# Minibinder design against a HepT-like domain-containing protein

The target is a HepT-like domain-containing protein from unclassified Candidatus Altiarchaeales.

Target sequence: MLNDAKELLEKKDNTPGFVETRAAGSILHDFYCGVEKIFERIAVNVDENLPAGESWHADLLVQMADPWKDVRGEVITTEFMSTLKEYMRFRHLFRHIYGFELKWGRFRHLFLRLEHTFKELRSEIEKFLEEF

Starting binder sequence: MLRRRARAARKAIVELSDRPLAVIRADPKNDPEAREVRGAHRRAIERFVDLIDERLDEKLARRRRRR

Predicted starting complex, target first:
């Protein structure tokens, strides 16, 4: 079922319409909002340091990939940080899309792999909590 | 509690993954199923966040007592 759905979505003639594309984008947006909430709580309650400034979203993600002052080990791996950066960048564009056309081809890979990304997020967070 | 809420969140994500054509084909304005799938995903994420928050609070409380 999942593989069949992925194959159908990958065919050129199966491009979703405007409303469907917006719905998929909203799902990706909500996912990264959840990711960021988790990281903000760790930053505030464990690190006692929440990044500020124009690049705080990216700085927070980097902070989670690094050990913190003998308080904790990394929350996520550097490799997973790179994956999450793709979702973060999409959310930024999605929020500020007046003048931005949401194009399925630009973000379909994020949507198609979302289940895998969530499983990895859960795995890395659970590992962090077990070791903390 | 963590495993139960993580399982619920995983189930919602798997359901979305198993029905991407339904999400893509649906007009959210005119299709309650598409609206429900998006709502289910949002609620699953919120539950996972709440669960992590509870676990974090428990861990922090234990560390304070050891000091």
């Amino acid at each position: 079922m999942l593989n069949d759905a992925k194959e159908l979505l990958e065919k050129k003639d199966n491009t979703p319409g405007f409303v469907e594309t917006r719905a998929a984008g909203s799902i990706l947006h909500d996912f990264y909002c959840g990711v960021e909430k988790i990281f903000e709580r760790i930053a505030v309650n464990v690190d006692e340091n929440l990044p500020a400034g124009e690049s705080w979203h990216a700085d927070l993600l980097v902070q989670m990939a690094d050990p913190w002052k003998d308080v904790r080990g990394e929350v996520i791996t550097t490799e997973f940080m790179s994956t999450l950066k793709e979702y973060m960048r999409f959310r930024h564009l999605f929020r500020h899309i007046y003048g931005f056309e949401l194009k399925w081809g630009r973000f379909r890979h994020l949507f198609l792999r979302l289940e895998h990304t969530f499983k990895e997020l859960r795995s890395e967070i659970e590992k962090f909590l077990e070791e903390f | 509690m963590l495993r139960r809420r993580a399982r619920a969140a995983r189930k919602a994500i798997v359901e979305l993954s198993d029905r991407p054509l339904a999400v893509i084909r649906a007009d959210p304005k005119n299709d309650p199923e598409a609206r429900e799938v998006r709502g289910a995903h949002r609620r699953a994420i919120e539950r996972f966040v709440d669960l992590i928050d509870e676990r974090l609070d428990e861990k922090l409380a234990r560390r304070r007592r050891r000091r």

All structures and binding effects described here are computed, and none has been measured.

## Binder helices 2 and 3

The predicted outcome of Val49→Leu in the binder is a large loss of binding. In the starting design, which serves as the first reference, Val49 on helix 3 rests against target Gly34, Lys37 and Ile38, while the leucine variant yields no reliable pose. The helices probably approach too closely over this glycine to admit a longer side chain, and valine stays.

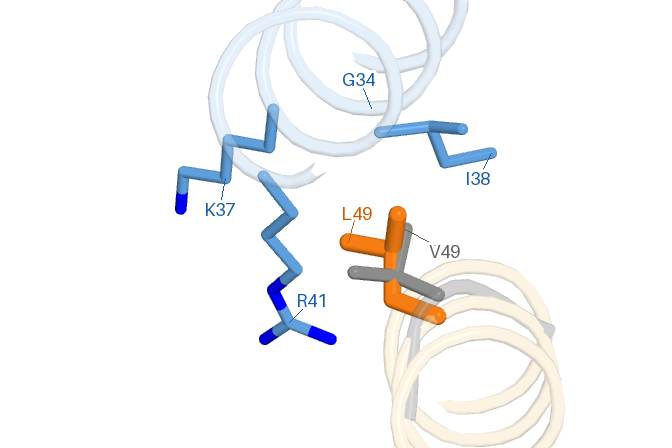
Binder Val49→Leu near target Gly34, Lys37, Ile38 and Arg41, with the old side chain gray, the new one orange and target residues blue. Only one of the repeated predictions is pictured each time, with dashes for its possible hydrogen bonds; the description keeps to bonds found in a majority of the models.

With Pro28→Glu on helix 2, the binder is expected to bind more tightly. Proline lies against target Val19, whereas glutamate only grazes target Glu20. The pose shifts, and binder Ile13 and Ile24 leave target Phe118 and Leu9, respectively. These contacts do not explain the gain, though removing a proline may relax the helix. This variant becomes the reference.

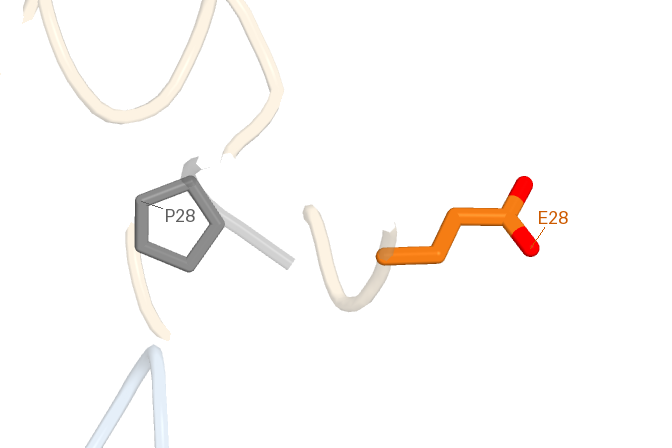
Binder Pro28→Glu, with the old binder laid onto the new pose and no target residue close enough to draw.

Following Arg55→Gly on helix 3, the modelled complex is far less stable. Arginine forms a salt bridge with target Glu126 and leans on Leu129. Glycine can do neither, and no dependable pose emerges. Its flexibility may also weaken the helix, and the reference keeps Arg55.

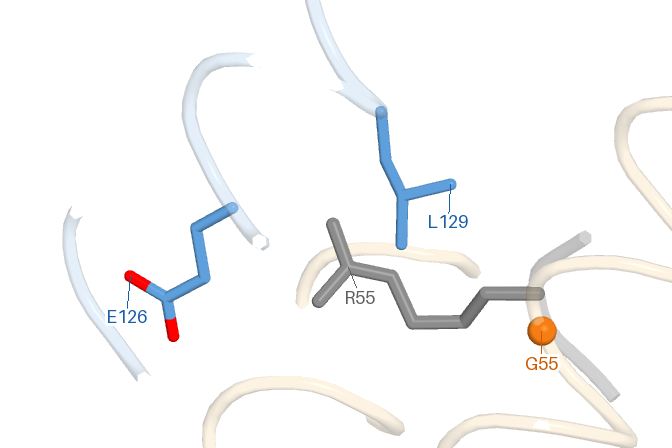
Binder Arg55→Gly beside target Glu126 and Leu129.

## Position 17 and the face of helix 3

If Ser17→Tyr on helix 1 and Asp31→Pro in a loop are introduced together, the predicted verdict is no real change in binding. Serine has no stable partner, while tyrosine reaches target Leu114 and Glu115; position 31 makes no lasting contact in either form. The pose moves and binder Phe48 loses target Leu121, which may offset the new packing. Neither replacement is kept.

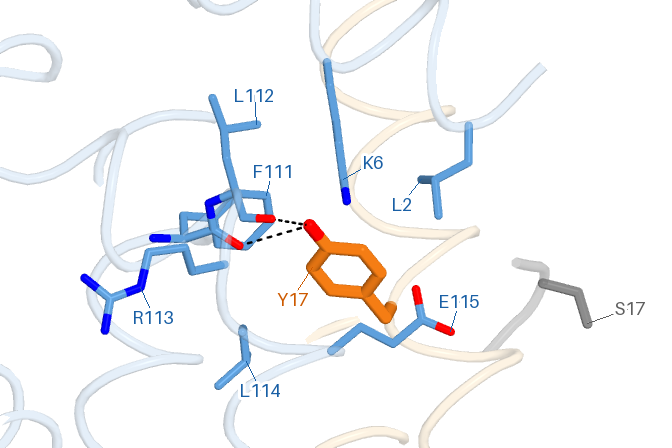
Binder Ser17→Tyr, with the old binder laid onto the new pose, near target residues including Phe111, Leu114 and Glu115.

Next to the reference, the Arg55→Leu variant is predicted to bind worse. Leucine preserves the contact with target Leu129 but cannot pair with Glu126. In the shifted pose, binder Ile13 regains target Phe118, but binder Phe48 and Ile52 lose target Leu121 and Leu129, respectively. Taken with the glycine result, this suggests that nonpolar packing supplies only part of what arginine offers, so Arg55 remains.

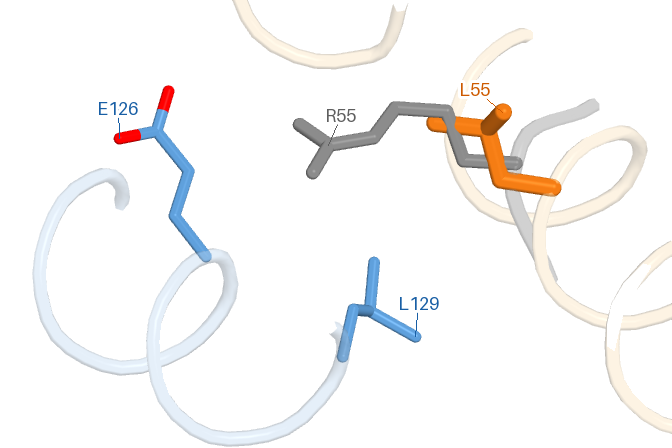
Binder Arg55→Leu beside target Glu126 and Leu129.

The computed outcome of Ser17→Tyr with Ala34→Thr on helix 3 is a gain in binding. Neither original residue holds a steady contact. Tyrosine now lies against target Phe100, and threonine against target Leu8 and Ala23. As the pose shifts, binder Ile24 leaves target Glu20, and binder Leu21 settles onto target Phe94, Ile97 and Gly99. Covering this largely nonpolar patch plausibly helps, but tyrosine brought no gain in its earlier pairing and threonine is untested alone. Both pass into the new reference.

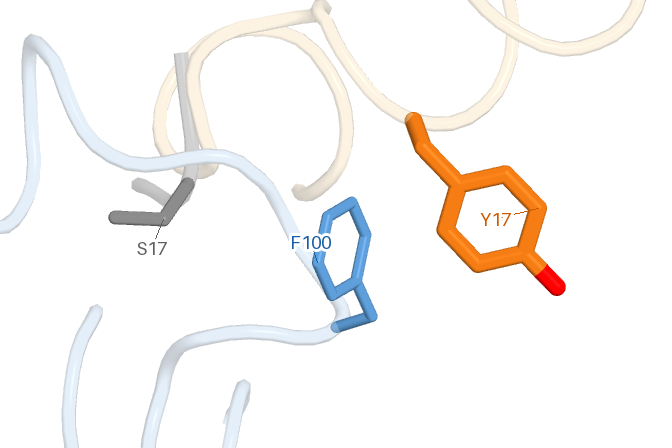
Binder Ser17→Tyr near target Phe100, with the old binder laid onto the new pose.

With Asp53→Met on helix 3, the binder is expected to bind about as tightly. Aspartate forms a salt bridge with target Arg41, whereas methionine lies along both Lys37 and Arg41. The pose adjusts: binder Leu56 gains target Leu129, binder Leu21 loses target Ile97 and Gly99, and binder Arg25 loses its salt bridge to target Asp30. Packing on the long stems of basic residues may substitute for charge pairing, but the reference is unchanged.

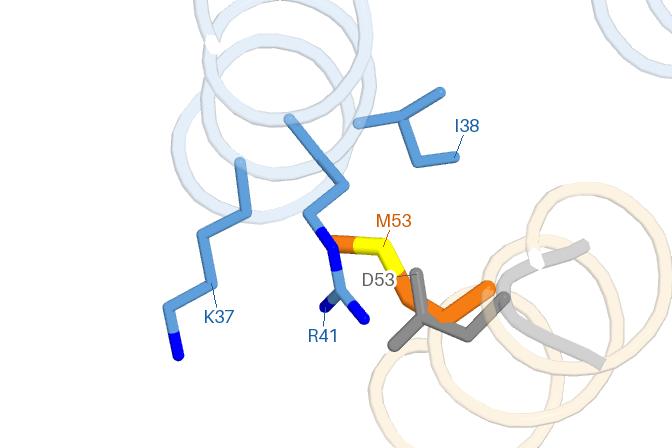
Binder Asp53→Met beside target Lys37, Ile38 and Arg41.

Following Ala44→Ile and Arg47→Gly on helix 3, the predicted complex is much less stable. In the reference, alanine touches target Met1 and arginine just brushes it. The variant adopts a different pose, with isoleucine on target Phe31 and Phe118 and glycine only skimming Phe118 and Arg122. Added bulk, a loosened helix or both could be responsible, and the pair is dropped.

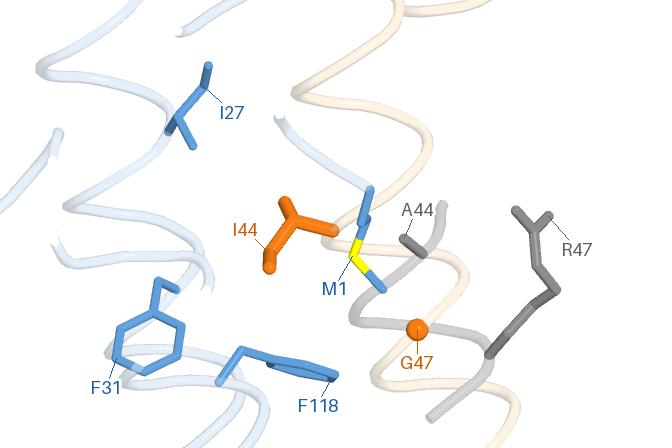
Binder Ala44→Ile and Arg47→Gly with target Met1, Ile27, Phe31 and Phe118.

If Ala40→Glu and Ile52→Ala are introduced on helix 3, the computed verdict is impaired binding. Position 40 gives up target Met1. Isoleucine spans target Ile38, Ile125 and Leu129, but alanine reaches only Ile38. Binder Leu56 picks up target Leu129 and Phe132 in the shifted pose, while binder Leu21 leaves the Phe94 patch. An underfilled hydrophobic site is a plausible cause, although the replacements are not separated. Neither is retained.

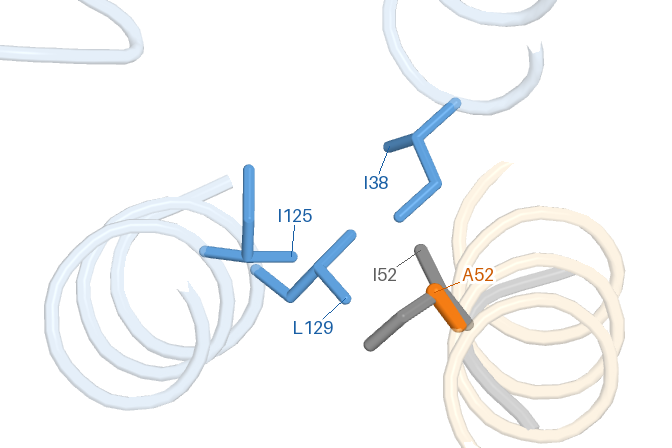
Binder Ile52→Ala beside target Ile38, Ile125 and Leu129.

Next to the reference, the variant with Tyr17→Thr and Ile45→Asn is predicted to bind about equally well. Threonine loses tyrosine's contact with target Phe100. On helix 3, isoleucine's packing against target Phe31, Gly34 and Phe118 gives way to a hydrogen bond from asparagine to the target Asp30 backbone. The pose shifts, binder Arg38 hydrogen-bonds to target Ser26, and binder Leu21 again leaves its patch. Polar contacts may compensate for the lost packing, but the reference stands.

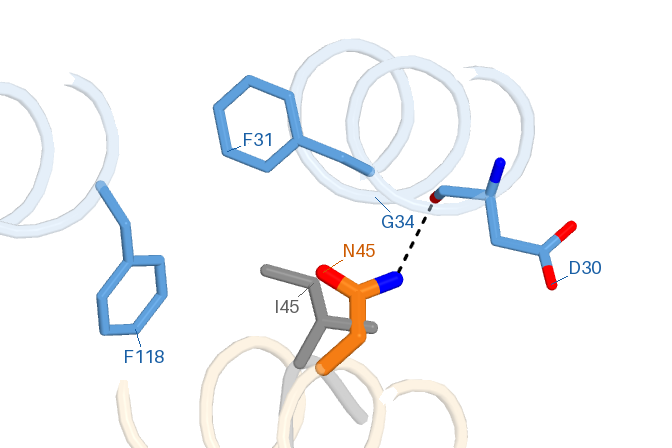
Binder Ile45→Asn among target Asp30, Phe31, Gly34 and Phe118.

## The target surface from Val19 to Ile38

The predicted outcome of Glu28→Asp with Ala44→Thr is a loss of binding. In the current reference, Glu28 lies against target Arg22 and forms a salt bridge that the shorter aspartate does not make. Threonine loses alanine's contact with target Met1. With the change in pose, binder His41 hydrogen-bonds to the target Ile27 backbone, while binder Leu21 comes off the Phe94 patch. Shorter reach at 28 or branching at 44 could explain the result, and both replacements are set aside.

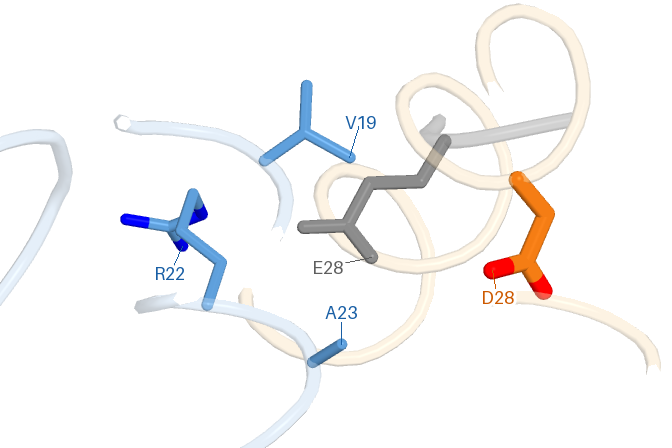
Binder Glu28→Asp near target Val19, Arg22 and Ala23.

With Ile24→Val on helix 2, the binder is expected to bind just as tightly. Valine keeps the contact with target Arg22 and adds Ser26. Binder Pro20, Val23 and Asp27 gain target Phe94, Arg22 and Val19, respectively, while binder Leu21 loses target Ile97 and Gly99, and the salt bridge from binder Arg25 to target Asp30 breaks. Either branched side chain seems adequate, and Ile24 stays.

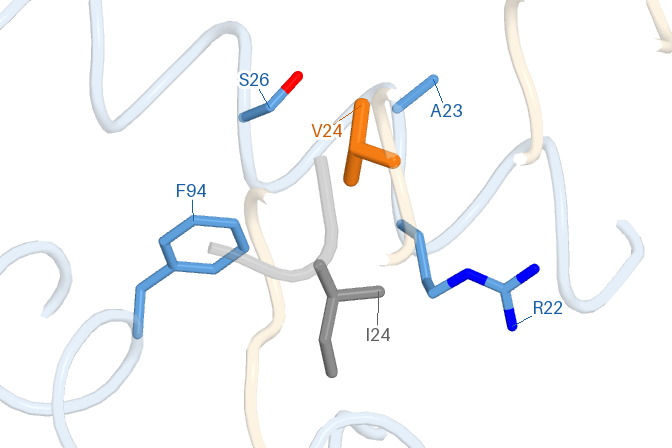
Binder Ile24→Val near target Arg22, Ala23, Ser26 and Phe94, with the old binder laid onto the new pose.

Following Val49→Tyr, the modelled complex is far less stable. Valine sits against target Gly34 and Ile38, but tyrosine, like leucine before it, produces no trustworthy pose. Both results point to a tight size limit where the helices meet, so valine is retained.

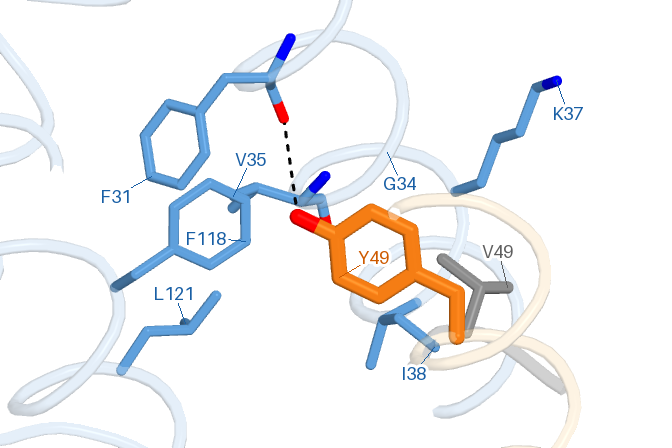
Binder Val49→Tyr among target residues including Phe31, Gly34, Lys37, Ile38 and Phe118.

If Arg38→Leu is introduced on helix 3, the predicted verdict is improved binding. Arginine lies on target Ala23 and Ile27; leucine keeps both and adds Ser26. Binder Leu16 and Asp18 gain backbone hydrogen bonds with target Phe100 and Gly99, respectively, and binder Pro20 meets target Arg22. Binder Leu21 loses target Ile97 and Gly99, and binder Arg25 loses target Asp30. Leucine probably suits this uncharged surface because it covers it without burying a charge. The variant becomes the reference.

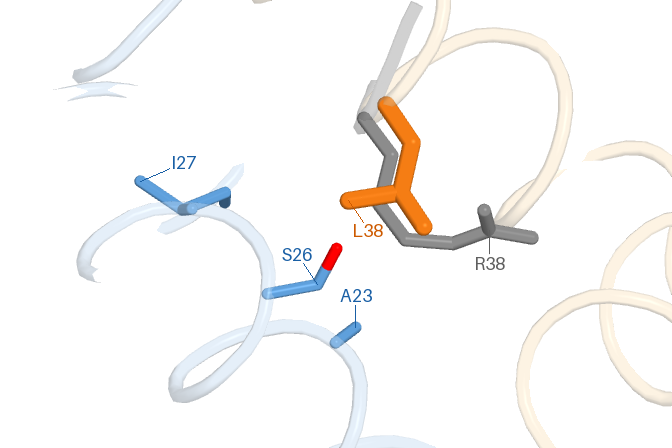
Binder Arg38→Leu beside target Ala23, Ser26 and Ile27.

## Binder helix 1, its loops and the ends of helix 3

Next to the reference, the Arg10→Leu variant is predicted to bind worse. Neither side chain on helix 1 holds a steady target contact. However, the pose shifts, and binder Leu16, Tyr17 and Asp18 lose their contacts with target Gly99 and Phe100. The effect appears indirect, perhaps through the placement of the helix, and Arg10 is kept.

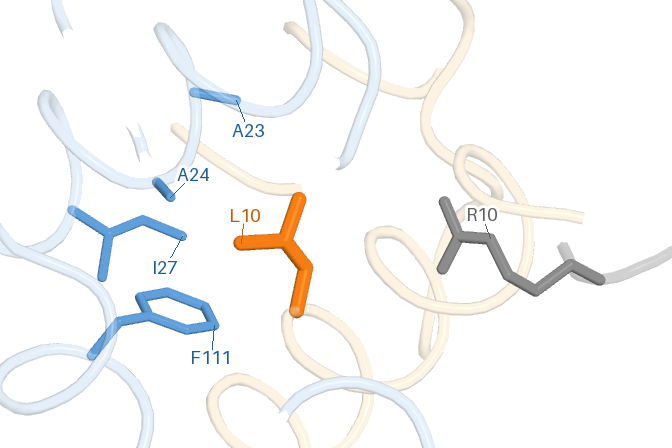
Binder Arg10→Leu with target Ala23, Ala24, Ile27 and Phe111, the old binder laid onto the new pose.

The computed outcome of Asp18→Gln, in the loop after helix 1, is weaker binding. Aspartate's backbone hydrogen-bonds to that of target Gly99, whereas glutamine has no lasting contact. Binder Leu16 and Tyr17 also lose target Phe100, and binder Pro20 loses target Arg22. Since either residue has the backbone atoms for this bond, aspartate may act by shaping the turn. It stays.

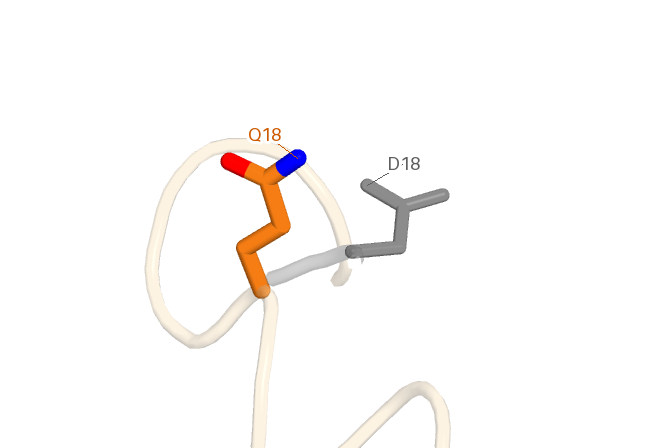
Binder Asp18→Gln, with the old binder laid onto the new pose and no target residue near enough to show.

With Arg7→Leu on helix 1, the binder is expected to bind about as tightly. Neither residue engages the target steadily, and binder Leu21 loses its contact with target His29 at no evident cost. The position seems to lie outside the interface, and the reference keeps arginine.

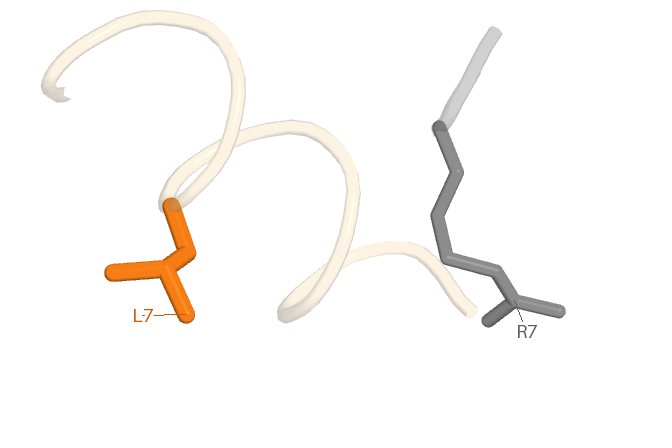
Binder Arg7→Leu, with the old binder laid onto the new pose and no target residue in drawing range.

Following Met1→Gly at the binder's N terminus, the predicted complex is about equally stable. Neither residue has a stable target partner, and a contact gained between binder Val49 and target Lys37 makes no clear difference. The replacement is not carried forward.

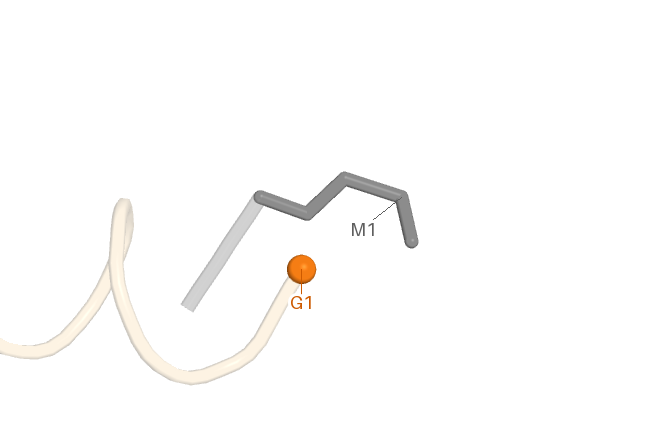
Binder Met1→Gly, with no target residue close enough to draw.

If Val37→Arg and Arg63→Trp are introduced at opposite ends of helix 3, the computed verdict is a large impairment of binding. Valine rests on target Ala5, a contact the incoming arginine lacks. Tryptophan keeps Arg63's packing on target Phe132 but not its hydrogen bond to the target Val71 backbone. Binder Leu21 also leaves target His29. Either end could account for the loss, and the pair is discarded.

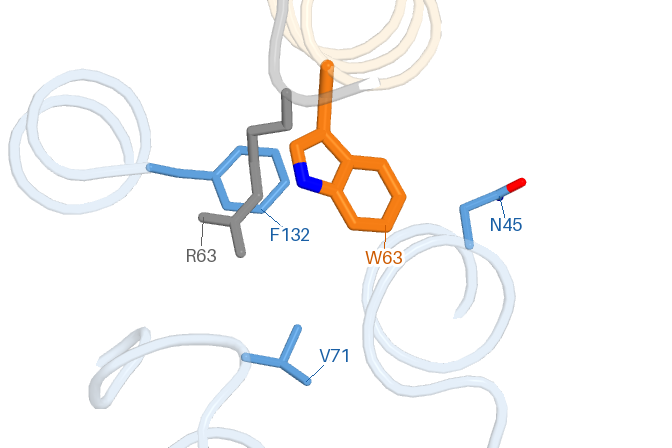
Binder Arg63→Trp near target Asn45, Val71 and Phe132.

## The resulting complex

The best design overall carries Ser17→Tyr, Pro28→Glu, Ala34→Thr and Arg38→Leu. It is predicted to bind far better than the starting design, with a confidently modelled interface. Glu28 and Thr34 hold no steady target contact in this model, where binder Glu15 and Asp27 pair with target Arg22, so the benefit of those steps may lie partly in how the binder is seated.

Final binder sequence: MLRRRARAARKAIVELYDRPLAVIRADEKNDPETREVLGAHRRAIERFVDLIDERLDEKLARRRRRR

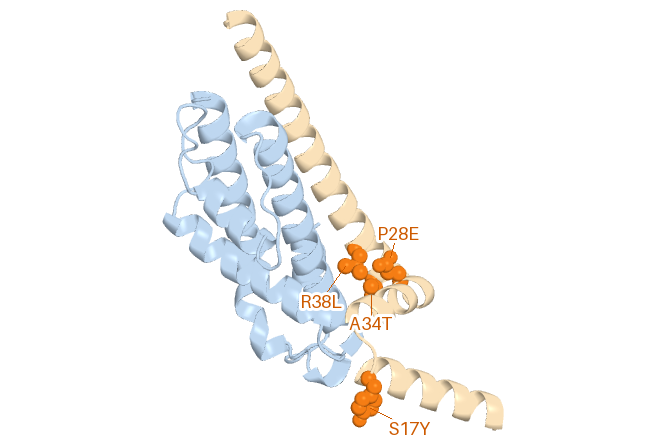
The final complex, with the target pale blue, the binder pale orange and side chains that differ from the start as orange spheres.

## What this target wants from a binder

The predictions favor a long helix with closely fitted nonpolar side chains: Leu38 over target Ala23, Ser26 and Ile27, a compact Val49 over target Gly34 and Ile38, and Phe48 and Ile52 against the surface formed by target Ile38, Phe118, Ile125 and Leu129. Phe48 is never varied, and Ile52 changes only within a pair. Arginine is preferred at binder position 55, near target Glu126 and Leu129, although its salt bridge is absent from the final model.

At the other end of the interface, the models favor backbone pairing of binder residues 16 and 18 with target Gly99 and Phe100, apparently supported by Asp18 and, indirectly, Arg10. Binder Tyr17 and Leu21 cover target Phe100 and Phe94, and acidic side chains face target Arg22. Binder positions 1, 7, 24 and 53 tolerate the replacements tried.

The predictions argue against larger side chains at binder position 49, glycine or leucine at 55, leucine at 10 and glutamine at 18. On the weaker evidence of paired replacements, they also favor keeping Val37, Ala40, Ala44 and Arg63, and avoiding glycine at 47 or a shorter acid at 28.